# Tuning a helical minibinder against an Entamoeba CBM20 protein

The starting design is a 90-residue minibinder that lays its second and third helices across strands and loops of its target, a CBM20 domain-containing protein from Entamoeba.

Target (possibly one domain of the protein): MVHIVFVIDYKTHPGQVIRVCGSSKELGNWTEGYTMTYKDGKCIAEVDISTIPFEYKFQVYNCDGHFVEQWESCENRLFILCKQADEIVIESVWNYPDGTKITAKRAKIVKSTIKKSCSQEFADL

Starting design: GDLAELKREYRRYRRVVRQLKRKLRREERKGPSPLTRRIARRFRSAVKTAAQVREFIRNAQDTPEQRRAMRILRGVLRRHIADLRALIAQ

In silico complex, binder last:
């Protein structure tokens, strides 16, 4: 089980929230979204997820009408990292999965940072 | 085994990502378009997915939890391959 902190910078209007939905049971098995909390200019959700890898995607949810206003237009996001970590922070950019930043924390090494970079495997194609 | 099957699917995924890069180059020669932009965005994301899968394979352990993760990831890669092939066909 891994403690995940989802963060996305999105400015909602009154009556809207951002929800994170995904393939894990904790993210609703794609049936319901997990409601995020707006804090300090960002939307945040803390979720303990038992099964990795998982897919996820963000949506704008209308609280007044109880319906999904908009999904992200990108492909489903994928989380597959299996390094030892007590907490993982996923900082997402709306509609741009390639802009995602992931920070992993361990019990004994709280300042550990995992930097994701593009593979040079395809650079010469 | 589960790892060998994931490695095969990963190699297939890499081949399709290379095909998508060739499609991108062809579309770029036609000038800017919404299709070219969509292909470029997906290609950048696909390269990062390939790097993540490679890292997972490098660190893979033979445990029941890891074998289940390998099976899930193989299914995800299969779906991504289908998506990329559909984009290439446009």
């Amino acid at each position: 089980m891994v403690h995940i902190v989802f963060v996305i910078d999105y400015k909602t209007h009154p009556g809207q929230v951002i929800r994170v939905c995904g393939s894990s049971k904790e993210l609703g098995n794609w049936t319901e979204g997990y409601t995020m909390t707006y804090k300090d200019g960002k939307c945040i959700a803390e979720v303990d997820i038992s099964t990795i890898p998982f897919e996820y995607k963000f949506q704008v949810y209308n609280c007044d009408g109880h319906f999904v206003e908009q999904w992200e237009s990108c492909e489903n996001r994928l989380f597959i990292l299996c390094k030892q970590a007590d907490e993982i922070v996923i900082e997402s950019v709306w509609n741009y999965p390639d802009g995602t930043k992931i920070t992993a924390k361990r019990a004994k090494i709280v300042k550990s940072t995992i930097k994701k970079s593009c593979s040079q495997e395809f650079a010469d194609l | 085994g589960d790892l060998a099957e994931l490695k095969r699917e990963y190699r297939r995924y890499r081949r399709v990502v290379r095909q998508l890069k060739r499609k991108l180059r062809r579309e770029e020669r036609k000038g800017p378009s919404p299709l070219t932009r969509r292909i470029a965005r997906r290609f950048r994301s696909a390269v990062k997915t390939a790097a993540q899968v490679r890292e997972f394979i490098r660190n893979a352990q033979d445990t029941p939890e890891q074998r289940r993760a390998m099976r899930i990831l193989r299914g995800v890669l299969r779906r991504h391959i289908a998506d990329l092939r559909a984009l290439i066909a446009q």

All structures and outcomes here are computed, and none has been confirmed by experiment.

On binder helix 2, R41 rests on target Y96, R42 and S45 meet target E75, and R44 and K48 engage target D98. On helix 3, R68 hydrogen-bonds to target T51 and R79 forms a salt bridge with target E55. Between them, binder I72, L73 and V76 cover target P53, E55, L78 and I80.

Each mutant is built on and compared with the reference, the best design so far.

## Mutant 1

Q: Binder K21 (helix 1) and Q66 (helix 3) have no lasting contact with the target. Does K21->H + Q66->G sacrifice binding strength?

A: No, predicted strength is preserved. The binder shifts, but neither new residue engages the target. The starting design remains the reference.

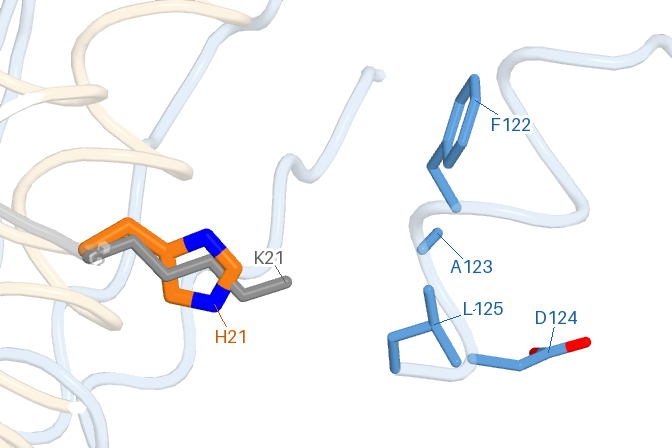
K21->H with target F122, A123, D124 and L125, showing the old side chain in gray, the new one in orange and target residues in blue. Throughout, dashed lines are the polar contacts of just the one model drawn; only those that persist from model to model count as bonds in the text.

## Mutant 2

Q: Binder D83, on helix 3, has no regular target partner. Would D83->S bind better or worse than the reference?

A: Neither; the prediction is about the same. The pose moves, but serine finds no partner either, so this charge seems dispensable. The mutation is not kept.

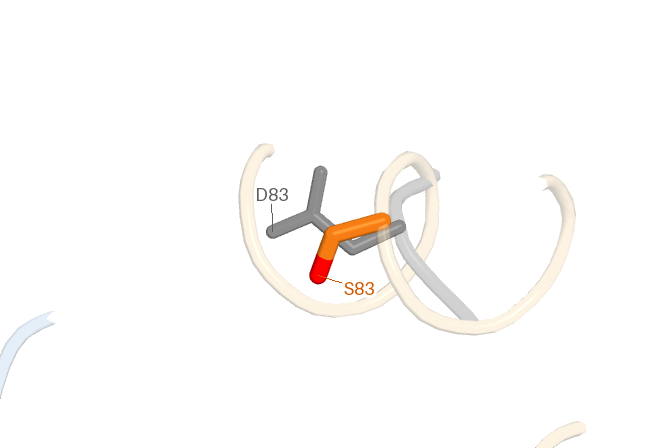
D83->S, with no target residue near enough to draw.

## Mutant 3

Q: Binder I39 and A50, on helix 2, make no consistent target contact. What is the binding consequence of I39->V + A50->L?

A: Predicted binding is unaltered. Both replacements stay out of the interface, which probably explains why their sizes matter little. The reference stands.

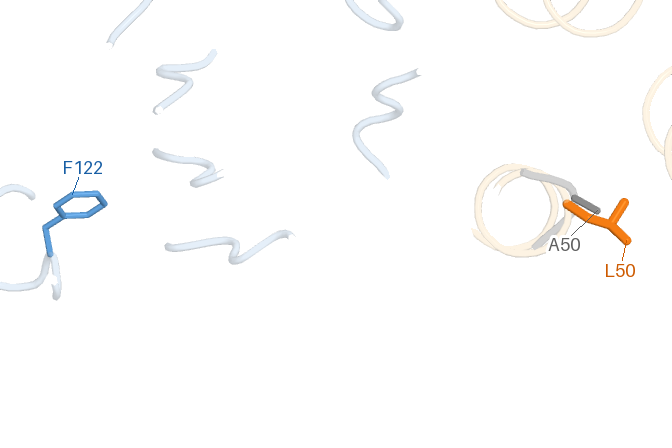
A50->L with target F122.

## Mutant 4

Q: Binder F56 (helix 2) grazes target I80 and C82, and binder H80 (helix 3) grazes target E55. Does F56->Y + H80->R sacrifice binding strength?

A: No, predicted strength improves, and this becomes the reference. In a shifted pose, Y56 packs against target I80, while R80 forms a salt bridge with target E55 and a hydrogen bond to the target's N76 backbone. A long, positive side chain plausibly suits this acidic area, though this pair alone cannot show which mutation helps.

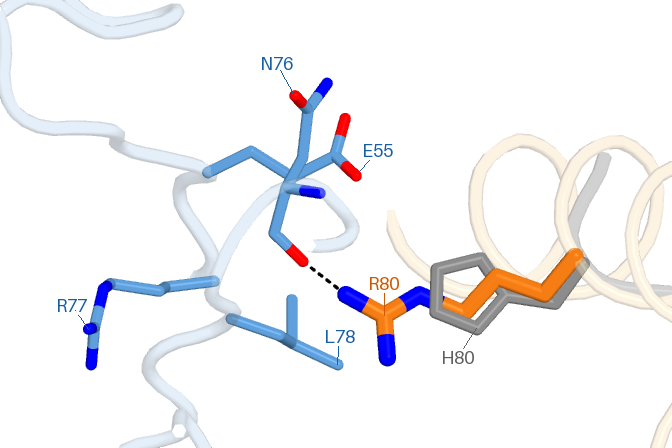
H80->R with target E55, N76, R77 and L78.

## Mutant 5

Q: Binder R42, on helix 2, lies against target E75 and forms a salt bridge with it. Would R42->Q bind better or worse?

A: Far worse than the reference, by prediction, so R42 stays. Neutral glutamine hardly reaches E75, suggesting that the charge pair anchors helix 2. As the pose shifts, binder R41 leaves target Y96 and binder K48 loses its bond to the target's D98 backbone, although binder L73 gains contact with target P53.

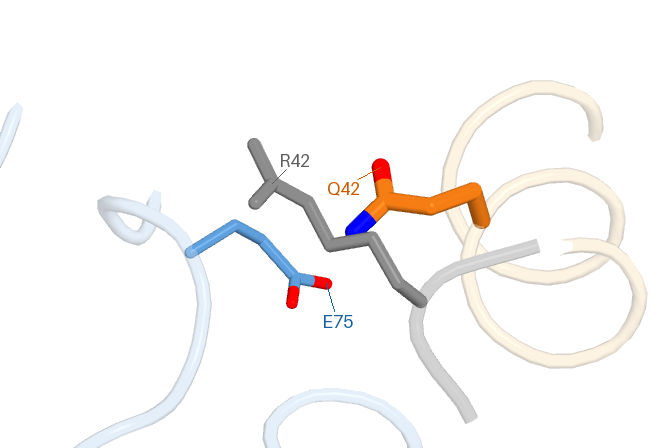
R42->Q with target E75.

## Mutant 6

Q: Binder K48 (helix 2) hydrogen-bonds to the target's D98 backbone, and binder R80 holds target E55 and N76. What does K48->R + R80->M do to binding?

A: Predicted binding is greatly reduced, and the pair is dropped. R48 keeps the backbone bond and adds a salt bridge to D98, whereas M80 trades both polar links for packing against target L78. That trade is the likelier cause, though it is not tested alone.

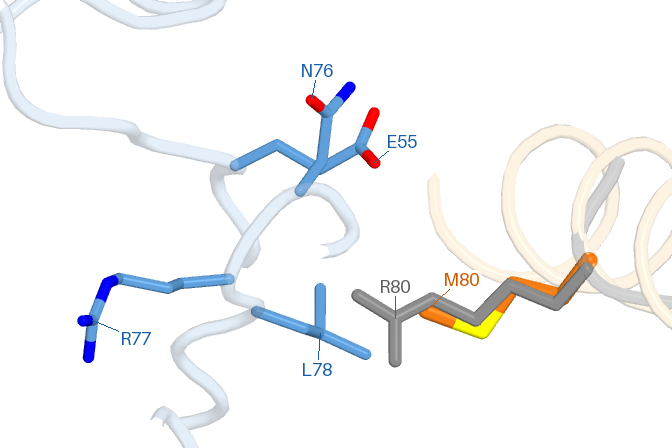
R80->M with target E55, N76, R77 and L78.

## Mutant 7

Q: On binder helix 2, S45 hydrogen-bonds to target E75 and N59 brushes target C82. Does S45->I + N59->M sacrifice binding strength?

A: Yes, much predicted strength is lost, and neither is kept. I45 meets target P97, D98 and L125, M59 skims target K83, and binder K48 loses its backbone bond. New contacts from binder R41 to target D98 and binder L73 to target P53 do not compensate. Bulky isoleucine, unable to supply serine's hydrogen bond, may be responsible, but the two effects are not separated.

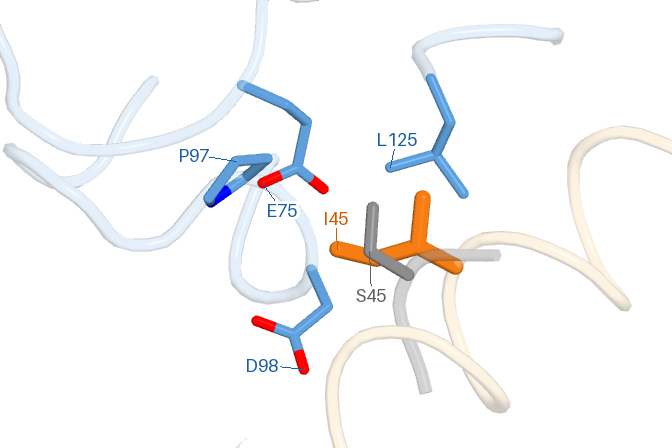
S45->I with target E75, P97, D98 and L125.

## Mutant 8

Q: Binder Y56 rests on target I80. Would the reversion Y56->F bind better or worse?

A: Neither; modelled binding is about the same, and Y56 stays. Phenylalanine also rests on I80, so the hydroxyl appears unnecessary. This points to H80->R as the source of the gain in mutant 4.

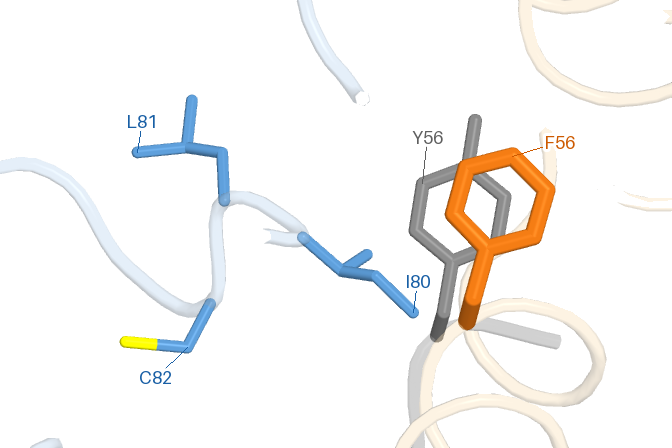
Y56->F with target I80, L81 and C82.

## Mutant 9

Q: On binder helix 3, I72 sits against target P53 and R79 pairs with target E55. How does I72->E + R79->Y affect binding?

A: Predicted binding falls steeply, and the reference stands. E72 scarcely meets P53 and Y79 has no lasting partner, although binder R68 and L73 gain packing with target T51 and P53, respectively. Placing a charge by a nonpolar ring and removing a salt bridge could each contribute.

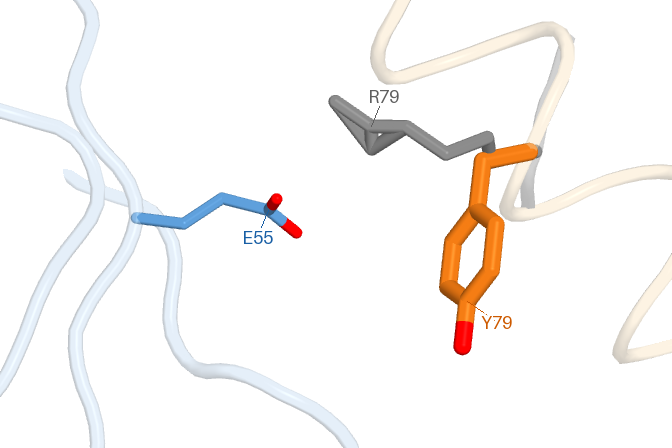
R79->Y with target E55.

## Mutant 10

Q: Binder Q52 (helix 2) lightly contacts target I80 and C82, while binder R80 links target E55 and N76. Does Q52->W + R80->Y sacrifice binding strength?

A: Yes, the predicted loss is large, and both are discarded. The mutant cannot be placed reliably on the target, so its contacts offer no explanation.

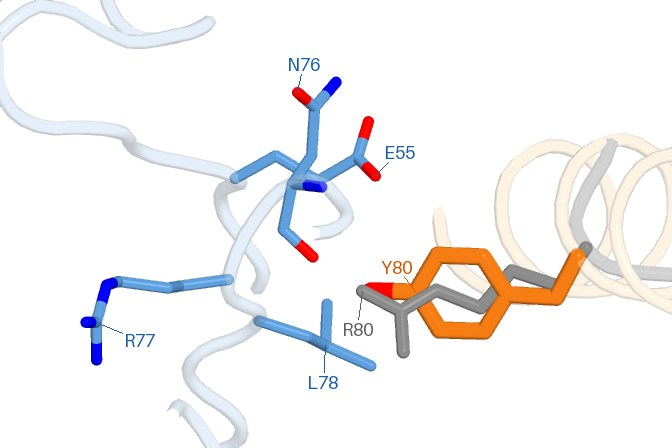
R80->Y with target E55, N76, R77 and L78, the mutant laid onto the earlier design's pose.

## Mutant 11

Q: Binder Y56 lies on target I80, and binder R80 bonds to target E55 and N76. Would Y56->F + R80->Y bind better or worse?

A: Worse than the reference, as modelled, so it is set aside. F56 still meets I80, and Y80 keeps the N76 backbone bond but cannot form the salt bridge. The pose shifts, bringing binder R44 against target D98 and binder L73 against target P53. Since Y56->F alone is neutral, the loss points to R80->Y, probably through its missing charge.

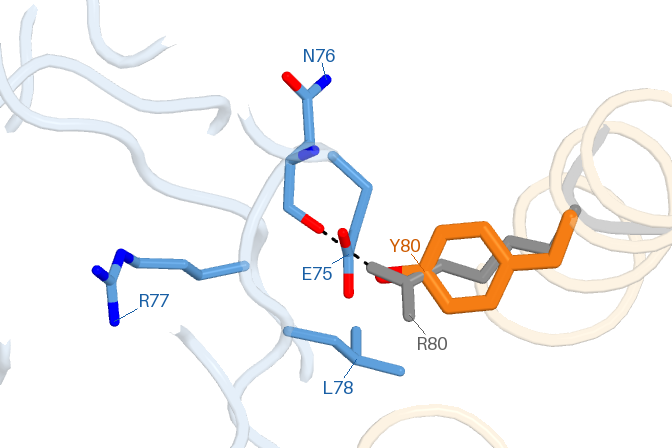
R80->Y with target E75, N76, R77 and L78, the old binder laid onto the new pose.

## Mutant 12

Q: Binder P64, on helix 3, has no stable target contact. What is the binding consequence of P64->E?

A: Computed binding is unaltered, probably because glutamate also stays clear of the target. The reference keeps P64.

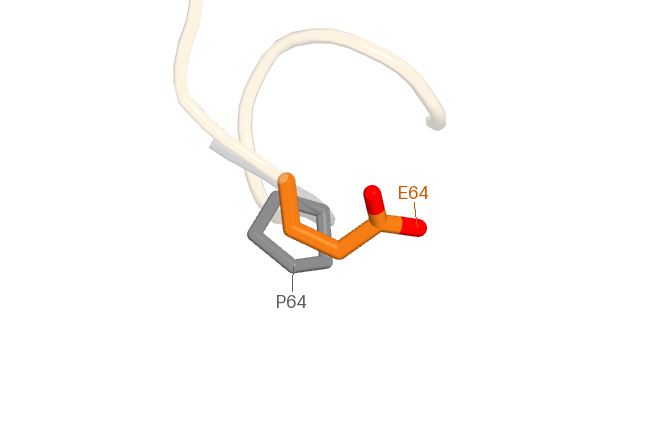
P64->E, with no target residue close enough to show.

## Mutant 13

Q: Binder A69, on helix 3, only just reaches target I52 and P53. Does A69->M sacrifice binding strength?

A: Yes, predicted strength is sacrificed, so A69 stays. Methionine packs against both residues, and binder L73 gains contact with target P53. These added contacts do not explain the loss; the site may simply suit a small side chain.

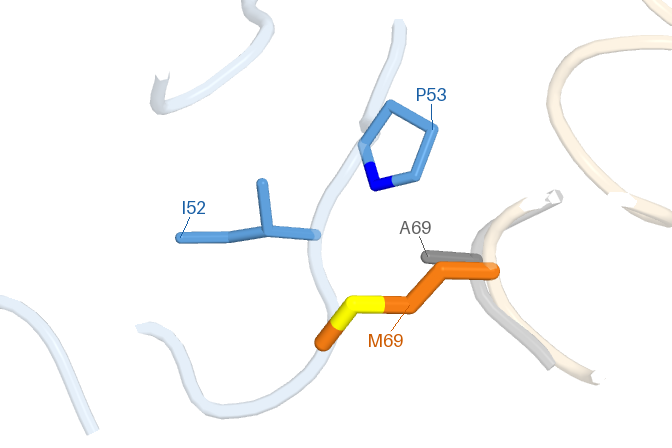
A69->M with target I52 and P53.

## Mutant 14

Q: Binder I72, on helix 3, leans on target P53. Would I72->F bind better or worse?

A: Better, by prediction, and it becomes the reference. F72 spreads over target S23, P53, F54 and E55. In the shifted pose, binder A69 settles on target P53 and binder L73 on target P53 and L78, while binder R80 loses its salt bridge to target E55. The broad ring seems to fit this surface well enough to outweigh that loss.

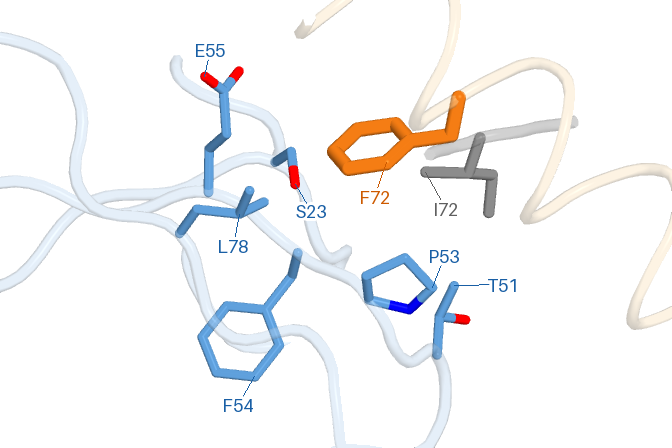
I72->F with target S23, T51, P53, F54, E55 and L78.

## Mutant 15

Q: On binder helix 2, R41 now lies against target Y96 and D98, and V53 grazes target I80. What does R41->W + V53->W do to binding?

A: Predicted binding is sharply reduced, and neither is adopted. W41 retains only Y96, while W53 presses against target L78 and I80. Two large rings may be hard to accommodate, but the contacts give no clear cause.

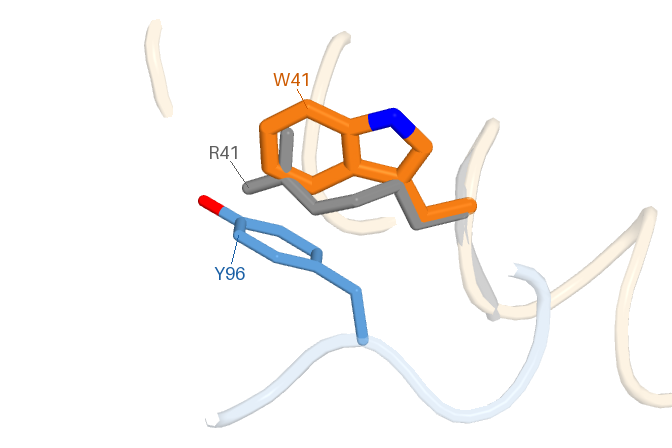
R41->W with target Y96, the old binder laid onto the new pose.

## Mutant 16

Q: Binder R41 contacts target Y96 and D98. Does R41->H sacrifice binding strength?

A: No, predicted strength is preserved, and R41 stays. Like tryptophan, histidine keeps only Y96, so losing the D98 contact is unlikely by itself to explain mutant 15.

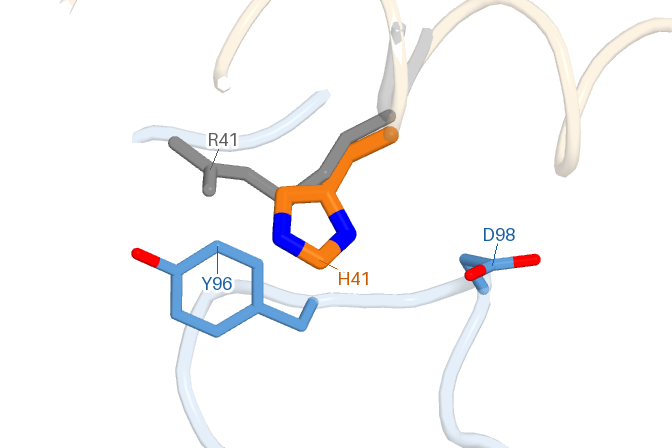
R41->H with target Y96 and D98.

## Mutant 17

Q: On binder helix 3, R68 now just brushes target T51, and F72 covers target S23, P53, F54 and E55. Would R68->Q + F72->L bind better or worse?

A: Worse in the prediction, so the reference holds. Q68 has no steady partner and L72 reaches only P53. The pose shifts, parting binder A69 from target P53 and binder L73 from target L78, although binder R80 regains its salt bridge and the binder's own E55 meets target C82. Losing the ring's coverage is the likely cause, though R68->Q may contribute.

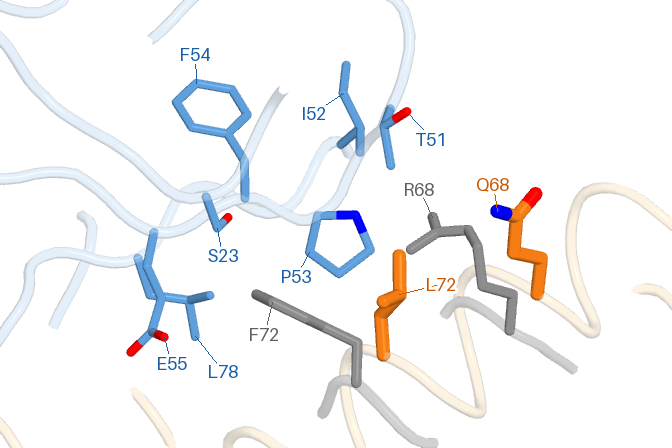
R68->Q + F72->L with target S23, T51, I52, P53, F54, E55 and L78.

## Mutant 18

Q: Binder R68 makes only glancing contact with target T51. What is the binding consequence of R68->F?

A: Modelled binding is unaltered, and R68 remains. Phenylalanine does rest on T51, but extra packing at this edge appears to add little.

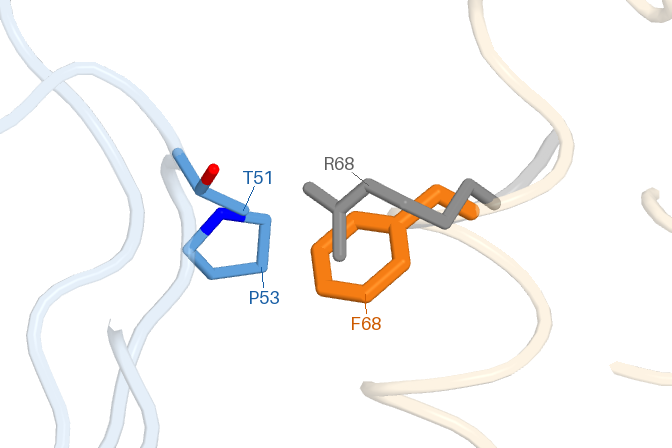
R68->F with target T51 and P53, the old binder laid onto the new pose.

## Mutant 19

Q: Binder R80 hydrogen-bonds to the target's N76 backbone. Does R80->K sacrifice binding strength?

A: No, predicted strength is preserved, and the reference is unchanged. Lysine makes the same bond, and binder E55 gains contact with target C82. Either long, positive side chain seems to serve.

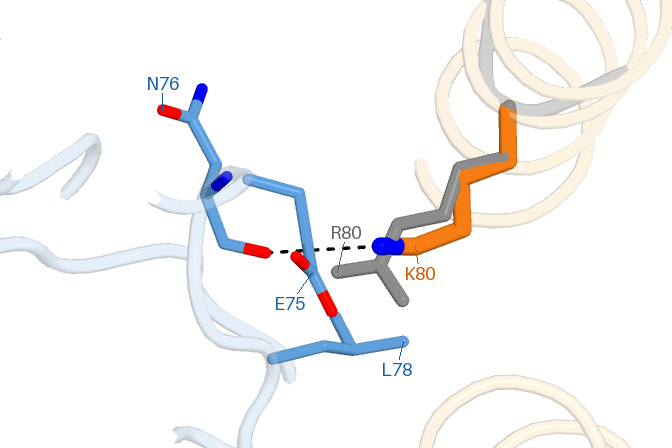
R80->K with target E75, N76 and L78, the old binder laid onto the new pose.

## What this target wants from a binder

The best design is mutant 14, carrying F56->Y + I72->F + H80->R. Its interface is confidently modelled, and its predicted binding is far better than the starting design's.

Final design: GDLAELKREYRRYRRVVRQLKRKLRREERKGPSPLTRRIARRFRSAVKTAAQVREYIRNAQDTPEQRRAMRFLRGVLRRRIADLRALIAQ

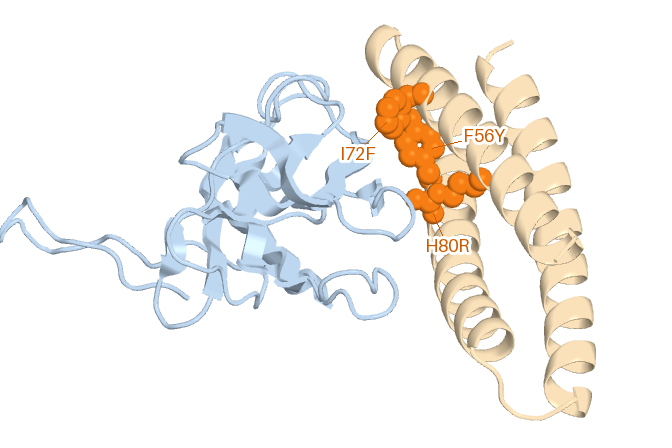
The whole final complex, with the target pale blue, the binder pale orange and side chains that differ from the start as orange spheres.

The predictions favor a nonpolar center flanked by positive charges. On binder helix 3, they prefer a broad aromatic ring at 72, over target P53 and its neighbors, and a small residue at 69. Binder L73, V76 and either tyrosine or phenylalanine at 56 extend the packing across target L78 and I80.

Around that center, they favor binder R42 against target E75, and arginine or lysine at binder position 80, by the target's N76 backbone. The best design also keeps binder S45 on target E75, binder R44 and K48 on target D98, and binder R79 on target E55, although none of these is tested alone. Binder position 41 tolerates histidine and 68 tolerates phenylalanine, while the mutations away from the interface change little.

The predictions argue against removing the positive charge at binder positions 42 or 80, or putting methionine at 69. Paired mutations also suggest, less firmly, avoiding bulk at 45 or 53, a smaller or acidic residue at 72, and loss of the charge at 79.